The target is a DUF4949 domain-containing protein from Legionella, possibly just one domain of it: MKFSTKLSLLAGALIFAGSSFADPVCPDLKEIQLGGFSVAFGTANHYFTYKLSNYNTDTSWGFIMGPFAVPTREAALEAAYSALSSMNGSGIYYHECIYSTGISDLYAIAIQDPIVIPEKLKESIKSLMQ

Its binding site combines β-strands and loops, and is met by an 89-residue minibinder that starts as: DEDEKDIEIIGPGADLPDDVEVNRIIIRVSGGILLVIFEAIQDGEPVALIITPYKGELYLVRVNLKNRELTEERIERIRKIIREKLEAL

Predicted starting complex, target first:
Amino acid sequence: MKFSTKLSLLAGALIFAGSSFADPVCPDLKEIQLGGFSVAFGTANHYFTYKLSNYNTDTSWGFIMGPFAVPTREAALEAAYSALSSMNGSGIYYHECIYSTGISDLYAIAIQDPIVIPEKLKESIKSLMQ
Amino acid sequence: DEDEKDIEIIGPGADLPDDVEVNRIIIRVSGGILLVIFEAIQDGEPVALIITPYKGELYLVRVNLKNRELTEERIERIRKIIREKLEAL
């Protein structure tokens, strides 16, 4: 049985109307630890856990942890809460916010939910470009 | 281009189908988009089952691999098609 998890990061252009082009500030790990996880997804021996939250920031973030080689979603959530509670440090932004779990092959990542320019703002941008 | 008809948004939902044998997991993060890719066999067919967050939901996407390697370049093309399909919802 071969399991490999590969984290591939590509530079992307993110455009925020009315904002600087500075990297986002990653959610505070303590806010993530307070939030926990709302769902596990995957299948037996290949689970990830996830939560969507603002984490006391201006935007929403999807926080994902995994993979967990456990037989059930309940076991994955238990393992994820345990791993999360033991984490420390800060998120490091490298295209996304990466948090150290202290465990080989266990990843913890906070991703700004897909950047969606509100429809009203999209219309304003079109008007300015004419 | 090549993969558009082979890529299907199954819908919002976090559950992989039953009867899949997972061979490899790839986590790809690019431009604020997360793909958790389960390379698997489903009903004897090589597929990629992809979980990706979009607008507050987790979406399941199925890709027919057609016995072709899932290279980094192919993953990038798949990512773009998934984004276009999700934006069309």

All structures and outcomes here are computed predictions, with no experimental check.

At the outset, the binder's strands lay nonpolar side chains against target Phe41, His46, Phe48, Tyr50, Ile64 and Ile111, while a binder loop reaches target Gly42, Thr43 and Arg73. Every substitution is made in the binder, starting from the best version so far, called the working design.

Carrying alanine 14 to leucine, isoleucine 25 to arginine and leucine 34 to isoleucine, the binder is predicted to attach less firmly. The original residues touch target Phe41, His46 and Phe48, and Ile64 and Ile111, respectively, but the variant cannot be placed reliably. Putting arginine's charge against aromatic rings may be costly, though any of the substitutions could be responsible.

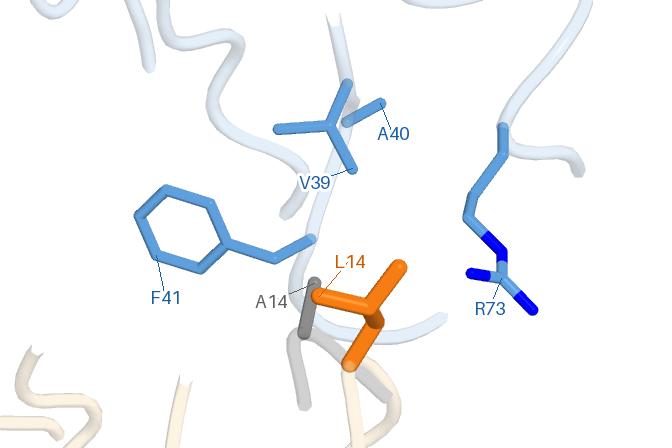
Alanine 14 to leucine, with the old side chain gray, the new one orange and target residues, including Phe41 and Arg73, blue. Only one of the repeated predictions is pictured each time, with dashes for its possible hydrogen bonds; the text follows the consensus of the predictions, so the two can differ.

The predicted effect of leucine 58 to proline on binding is negative. Binder Leu58 rests against target Phe41 and Tyr50, and with proline no dependable arrangement emerges. Proline has less reach and lacks the backbone NH used in strand pairing, so both packing and sheet may suffer.

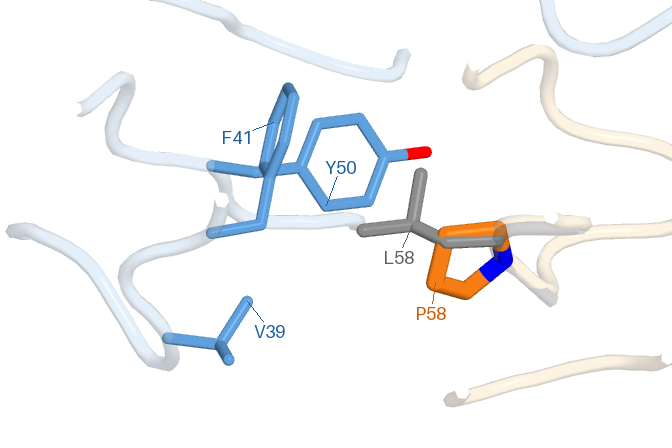
Leucine 58 to proline, overlaid on the earlier pose beside target Phe41 and Tyr50.

With leucine 16 to alanine, isoleucine 51 to arginine and tyrosine 54 to alanine, the modelled complex holds about as tightly as the working design, which is retained. Binder Ala16 only grazes target Gly42 and Thr43, where leucine packed, while Arg51 keeps isoleucine's contact with target Phe41. Position 54 has no steady partner either way. The binder shifts, separating its Ala14 from target Phe41 but bringing its Pro17 and Phe38 to target Thr43, perhaps in compensation.

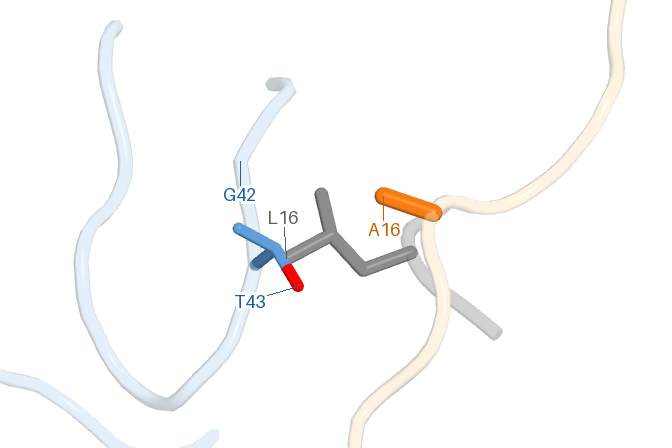
Leucine 16 to alanine, beside target Gly42 and Thr43.

Together, glycine 32 to lysine, phenylalanine 38 to leucine and glutamate 72 to aspartate are a predicted loss for binding. Binder Phe38 nestles among target Phe41, Gly42, His46 and Phe48, whereas Gly32 only brushes the target and Glu72 makes no steady contact. Losing the ring is thus a plausible cause, although the variant's placement is too uncertain to tell.

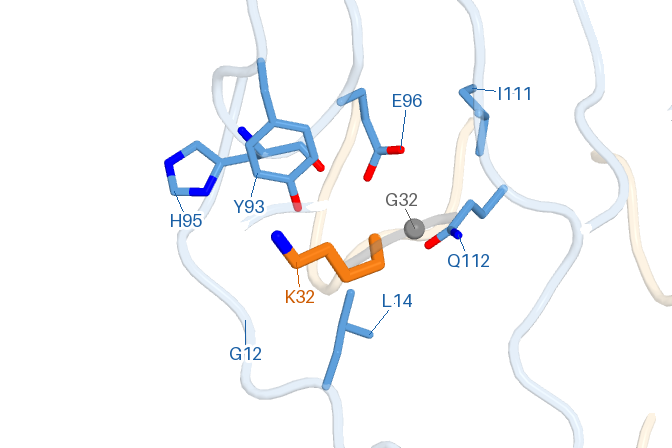
Glycine 32 to lysine, overlaid on the earlier pose near target Glu96, Ile111 and Gln112.

The leucine 58 to lysine variant, modelled with the target, is seemingly a weaker binder. It finds no convincing fit. Target Phe41 and Tyr50 probably suit leucine's branched hydrocarbon better than a charged group that needs water around it.

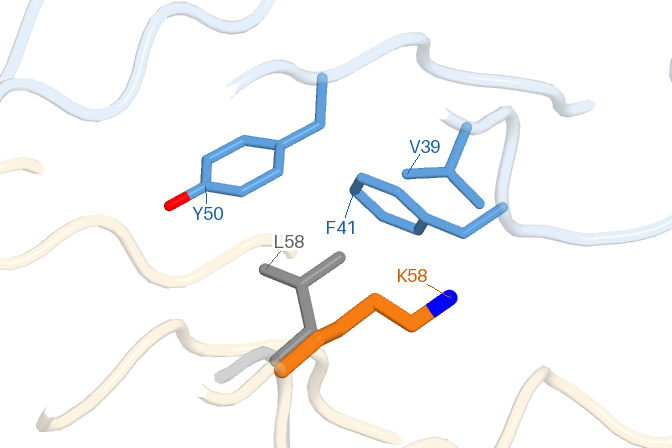
Leucine 58 to lysine, overlaid on the earlier pose beside target Phe41 and Tyr50.

Carrying tyrosine 54 to aspartate, the binder is expected to attach about as firmly as before. Its position shifts, but neither side chain engages the target steadily, which may explain why so different a residue is tolerated. The substitution is not kept.

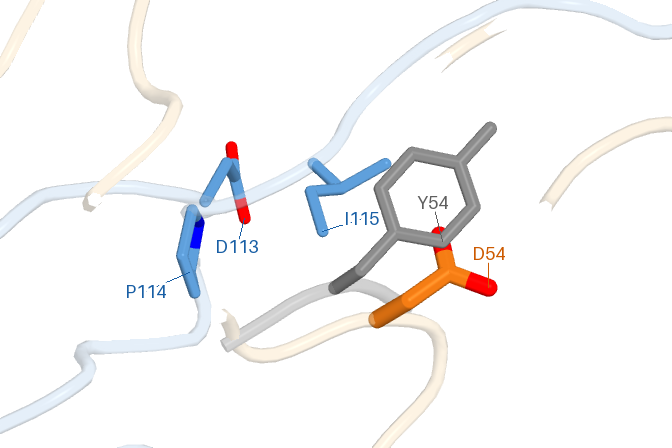
Tyrosine 54 to aspartate, with target Asp113, Pro114 and Ile115.

The computed effect of leucine 58 to threonine on binding is negative. Again, packing against target Phe41 and Tyr50 gives way to an uncertain placement. Proline, lysine and the short, polar threonine all fare worse, suggesting that these rings need a nonpolar partner with leucine's reach.

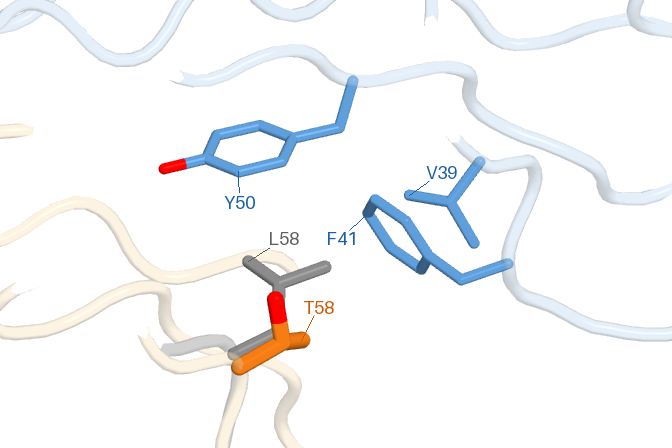
Leucine 58 to threonine, overlaid on the earlier pose beside target Phe41 and Tyr50.

With aspartate 15 to asparagine, leucine 16 to lysine and tyrosine 54 to leucine, the complex is predicted to hold less tightly. Binder Asp15 forms a salt bridge with target Arg73, and Leu16 covers target Gly42 and Thr43. Removing the negative charge and adding a positive one could disfavor this approach to arginine, but there is no reliable structure to confirm it.

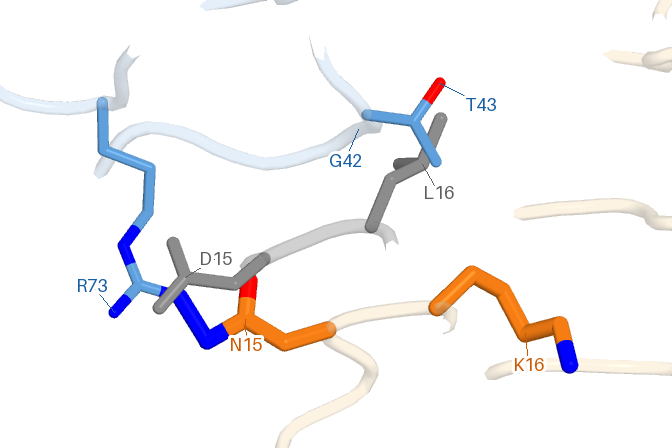
Leucine 16 to lysine and aspartate 15 to asparagine, with target Gly42, Thr43 and Arg73.

Combining arginine 28 to tyrosine, leucine 34 to isoleucine and phenylalanine 38 to leucine is a computed loss for binding. Beforehand, binder Arg28 meets target Leu10, and binder Leu34 and Phe38 cover the nonpolar patch. Afterward, the contacts are unresolved. The substitutions at 34 and 38 each recur from a poorer design, but neither is tested alone.

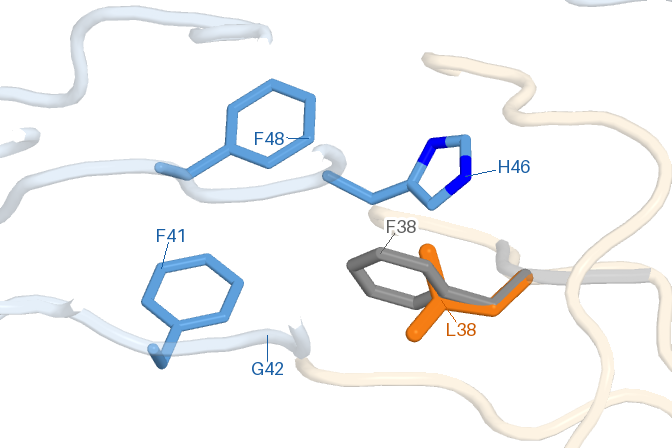
Phenylalanine 38 to leucine, overlaid on the earlier pose among target Phe41, Gly42, His46 and Phe48.

Modelled in the complex, the leucine 16 to isoleucine variant appears to be a far stronger binder, and becomes the working design. Isoleucine covers target Gly42 and Thr43 as leucine did, but branches closer to the backbone. The binder shifts: its Asp15 replaces its Ala14 against target Phe41, and also packs against target Gly42 and hydrogen-bonds to that residue's backbone. The new shape may help by seating the neighboring loop residues better.

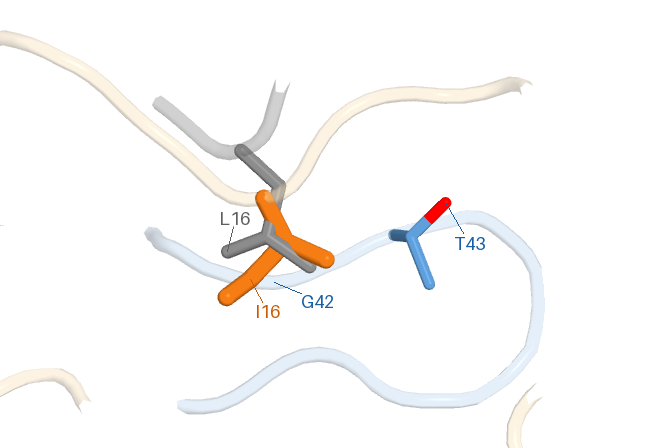
Leucine 16 to isoleucine, beside target Gly42 and Thr43.

Carrying valine 36 to isoleucine, the binder is predicted to attach with roughly equal firmness. The larger side chain keeps target Phe41 and Phe48 and also reaches target Ile64 as the binder shifts. An added contact need not bring a benefit, and valine stays.

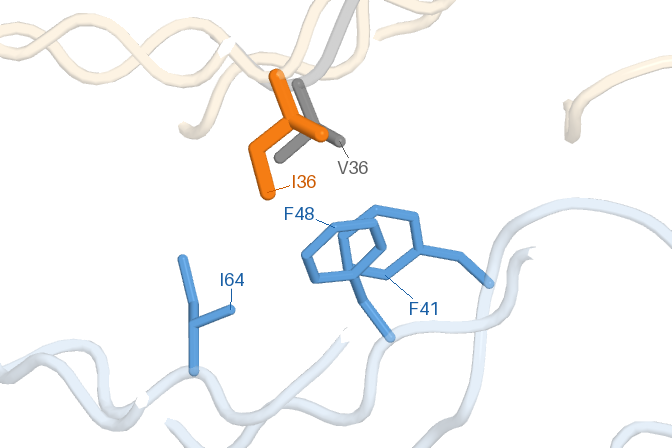
Valine 36 to isoleucine, with target Phe41, Phe48 and Ile64.

The modelled effect of leucine 34 to valine on binding is about neutral. Valine still meets target Ile64 and Ile111. Elsewhere, binder Lys55 gains a backbone hydrogen bond to target Asp113 while binder Val29 leaves target Ile111, changes that may offset each other. Leucine is retained.

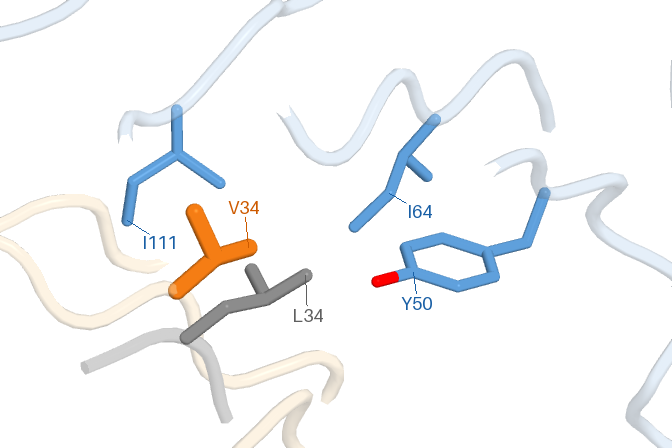
Leucine 34 to valine, with target Tyr50, Ile64 and Ile111.

With isoleucine 25 to valine, the computed complex holds more tightly, and the substitution is carried forward. Valine preserves the packing against target His46 and Phe48. Yet the shifted binder loses this position's backbone hydrogen bonds to target Lys6 and Ser8, and the packing of its Asp15 against target Gly42. The contacts do not explain the improvement.

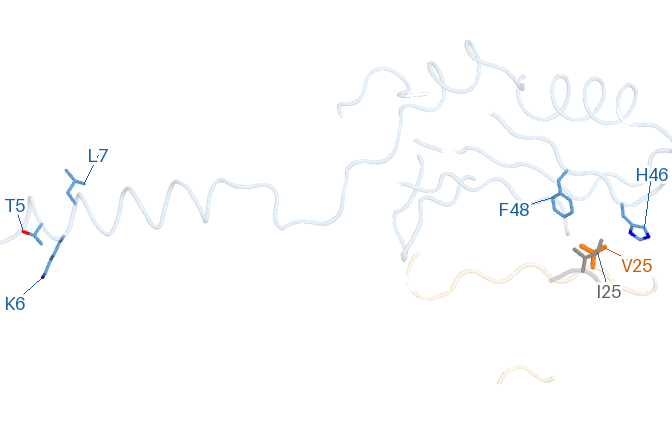
Isoleucine 25 to valine, with target Lys6, His46 and Phe48.

Asparagine 23 to isoleucine is a predicted gain for binding and joins the working design. Asparagine has no steady target partner, and isoleucine only skims target Ser4 as the binder resettles. So light a touch explains little, but isoleucine's preference for β-strands may steady this part of the binder.

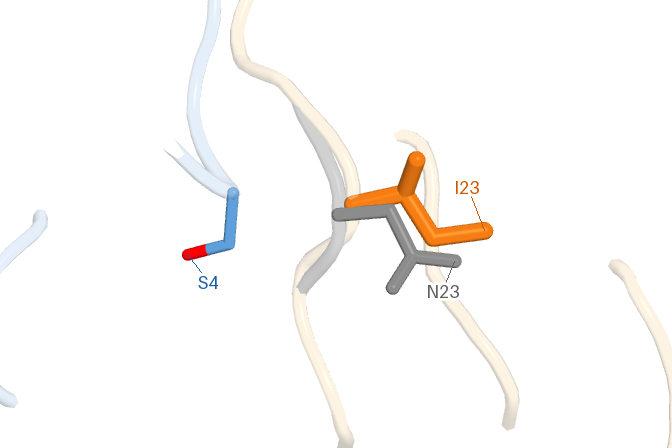
Asparagine 23 to isoleucine near target Ser4, with the old binder overlaid on the new pose.

The aspartate 18 to glutamine variant looks like a weaker binder when modelled. Binder Asp18 forms a salt bridge with target Arg73, whereas neutral glutamine lies against target Thr43 and hydrogen-bonds to it. Binder Asp15 also loses its hold on target Phe41 and the Gly42 backbone, suggesting that the charge pair helps position the whole loop.

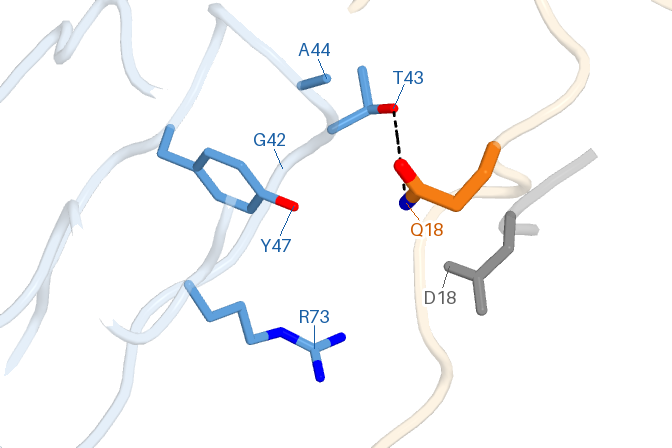
Aspartate 18 to glutamine, with target Gly42, Thr43 and Arg73.

Carrying aspartate 15 to glutamine, valine 22 to glutamine and glycine 56 to phenylalanine, the binder is expected to attach far less firmly. Binder Gln15 touches target Arg73 without the salt bridge and gives up target Phe41 and Gly42. Binder Gln22 loses valine's contact with target His46, and Phe56 trades a backbone hydrogen bond to target Asp113 for packing against target Leu52. Several anchors vanish together, so the blame cannot be divided.

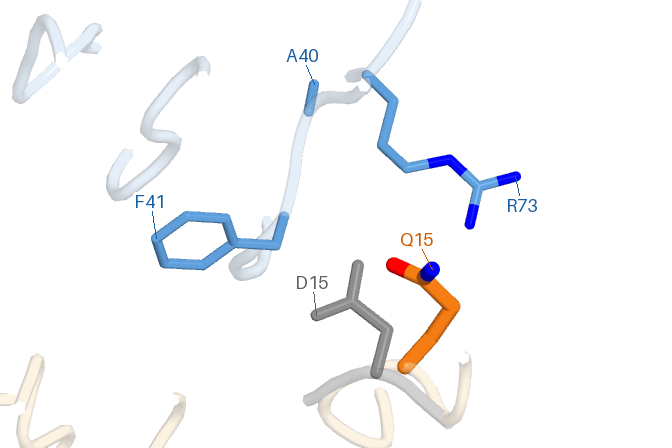
Aspartate 15 to glutamine near target Phe41 and Arg73, with the old binder overlaid on the new pose.

The predicted effect of alanine 14 to proline, isoleucine 51 to leucine and glutamate 57 to asparagine is strongly negative. Of the original residues, only Ile51 now touches the target steadily, at Phe41, and the variant yields no trustworthy complex. Proline might distort the loop ahead of binder Asp15, or leucine might fit poorly, but neither idea is tested separately.

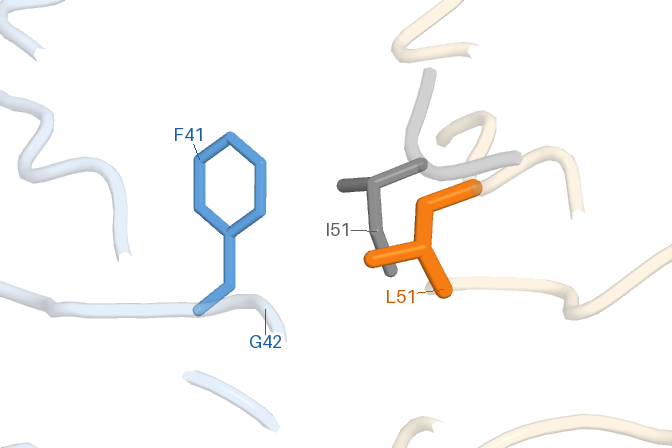
Isoleucine 51 to leucine, beside target Phe41 and Gly42.

With aspartate 18 to glutamate, arginine 24 to alanine and valine 25 to isoleucine, the modelled complex holds more tightly, and all three are kept. The longer Glu18 retains the salt bridge to target Arg73 and adds a hydrogen bond to target Thr43. Ala24 removes a positive charge near target Lys6, probably easing repulsion, and lightly touches target Phe3 and Ser4. Ile25 keeps valine's contacts, which by now include backbone pairing with target Lys6, and adds packing against target Phe3 and Thr5 and pairing with target Ser4. Since valine did better earlier, isoleucine may depend on its new neighbors or simply be carried by them.

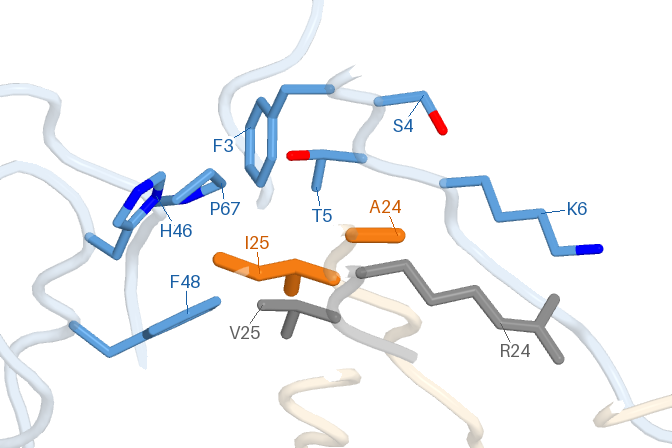
Valine 25 to isoleucine and arginine 24 to alanine, with target Phe3, Ser4, Thr5, Lys6, His46 and Phe48.

This last design is the best overall, with a confidently modelled interface and far better predicted binding than the start. It differs from the starting binder by Ile16, Glu18, Ile23 and Ala24: DEDEKDIEIIGPGADIPEDVEVIAIIIRVSGGILLVIFEAIQDGEPVALIITPYKGELYLVRVNLKNRELTEERIERIRKIIREKLEAL

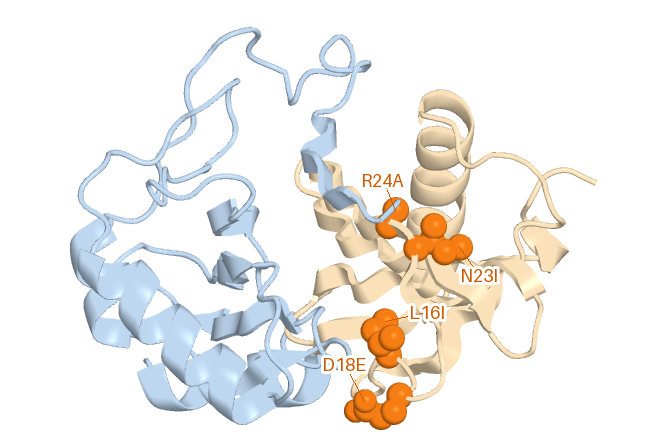
The final complex, with the target pale blue, the binder pale orange and side chains that differ from the start as orange spheres.

The predictions favor a binder with a nonpolar sheet face. Its Val36, Phe38, Ile51 and Leu58 surround target Phe41, and its Leu34 covers target Ile64 and Ile111. Positions 34 and 36 each tolerate a modest change in size, while position 58 prefers leucine to proline, lysine or threonine.

In the binder's loop, they favor isoleucine at 16 against target Gly42 and Thr43, and acidic residues at 15 and 18 facing target Arg73. Along binder residues 25 to 29, they favor backbone pairing with the target's N-terminal stretch, supported by isoleucine at 23 and valine or isoleucine at 25 against target His46 and Phe48.

The predictions argue against replacing the acid at binder position 18 with a neutral amide. Less certainly, because the evidence comes from combined substitutions, they also discourage neutralizing binder Asp15, removing the ring at 38, or placing positive charge at 16, 24 or 25.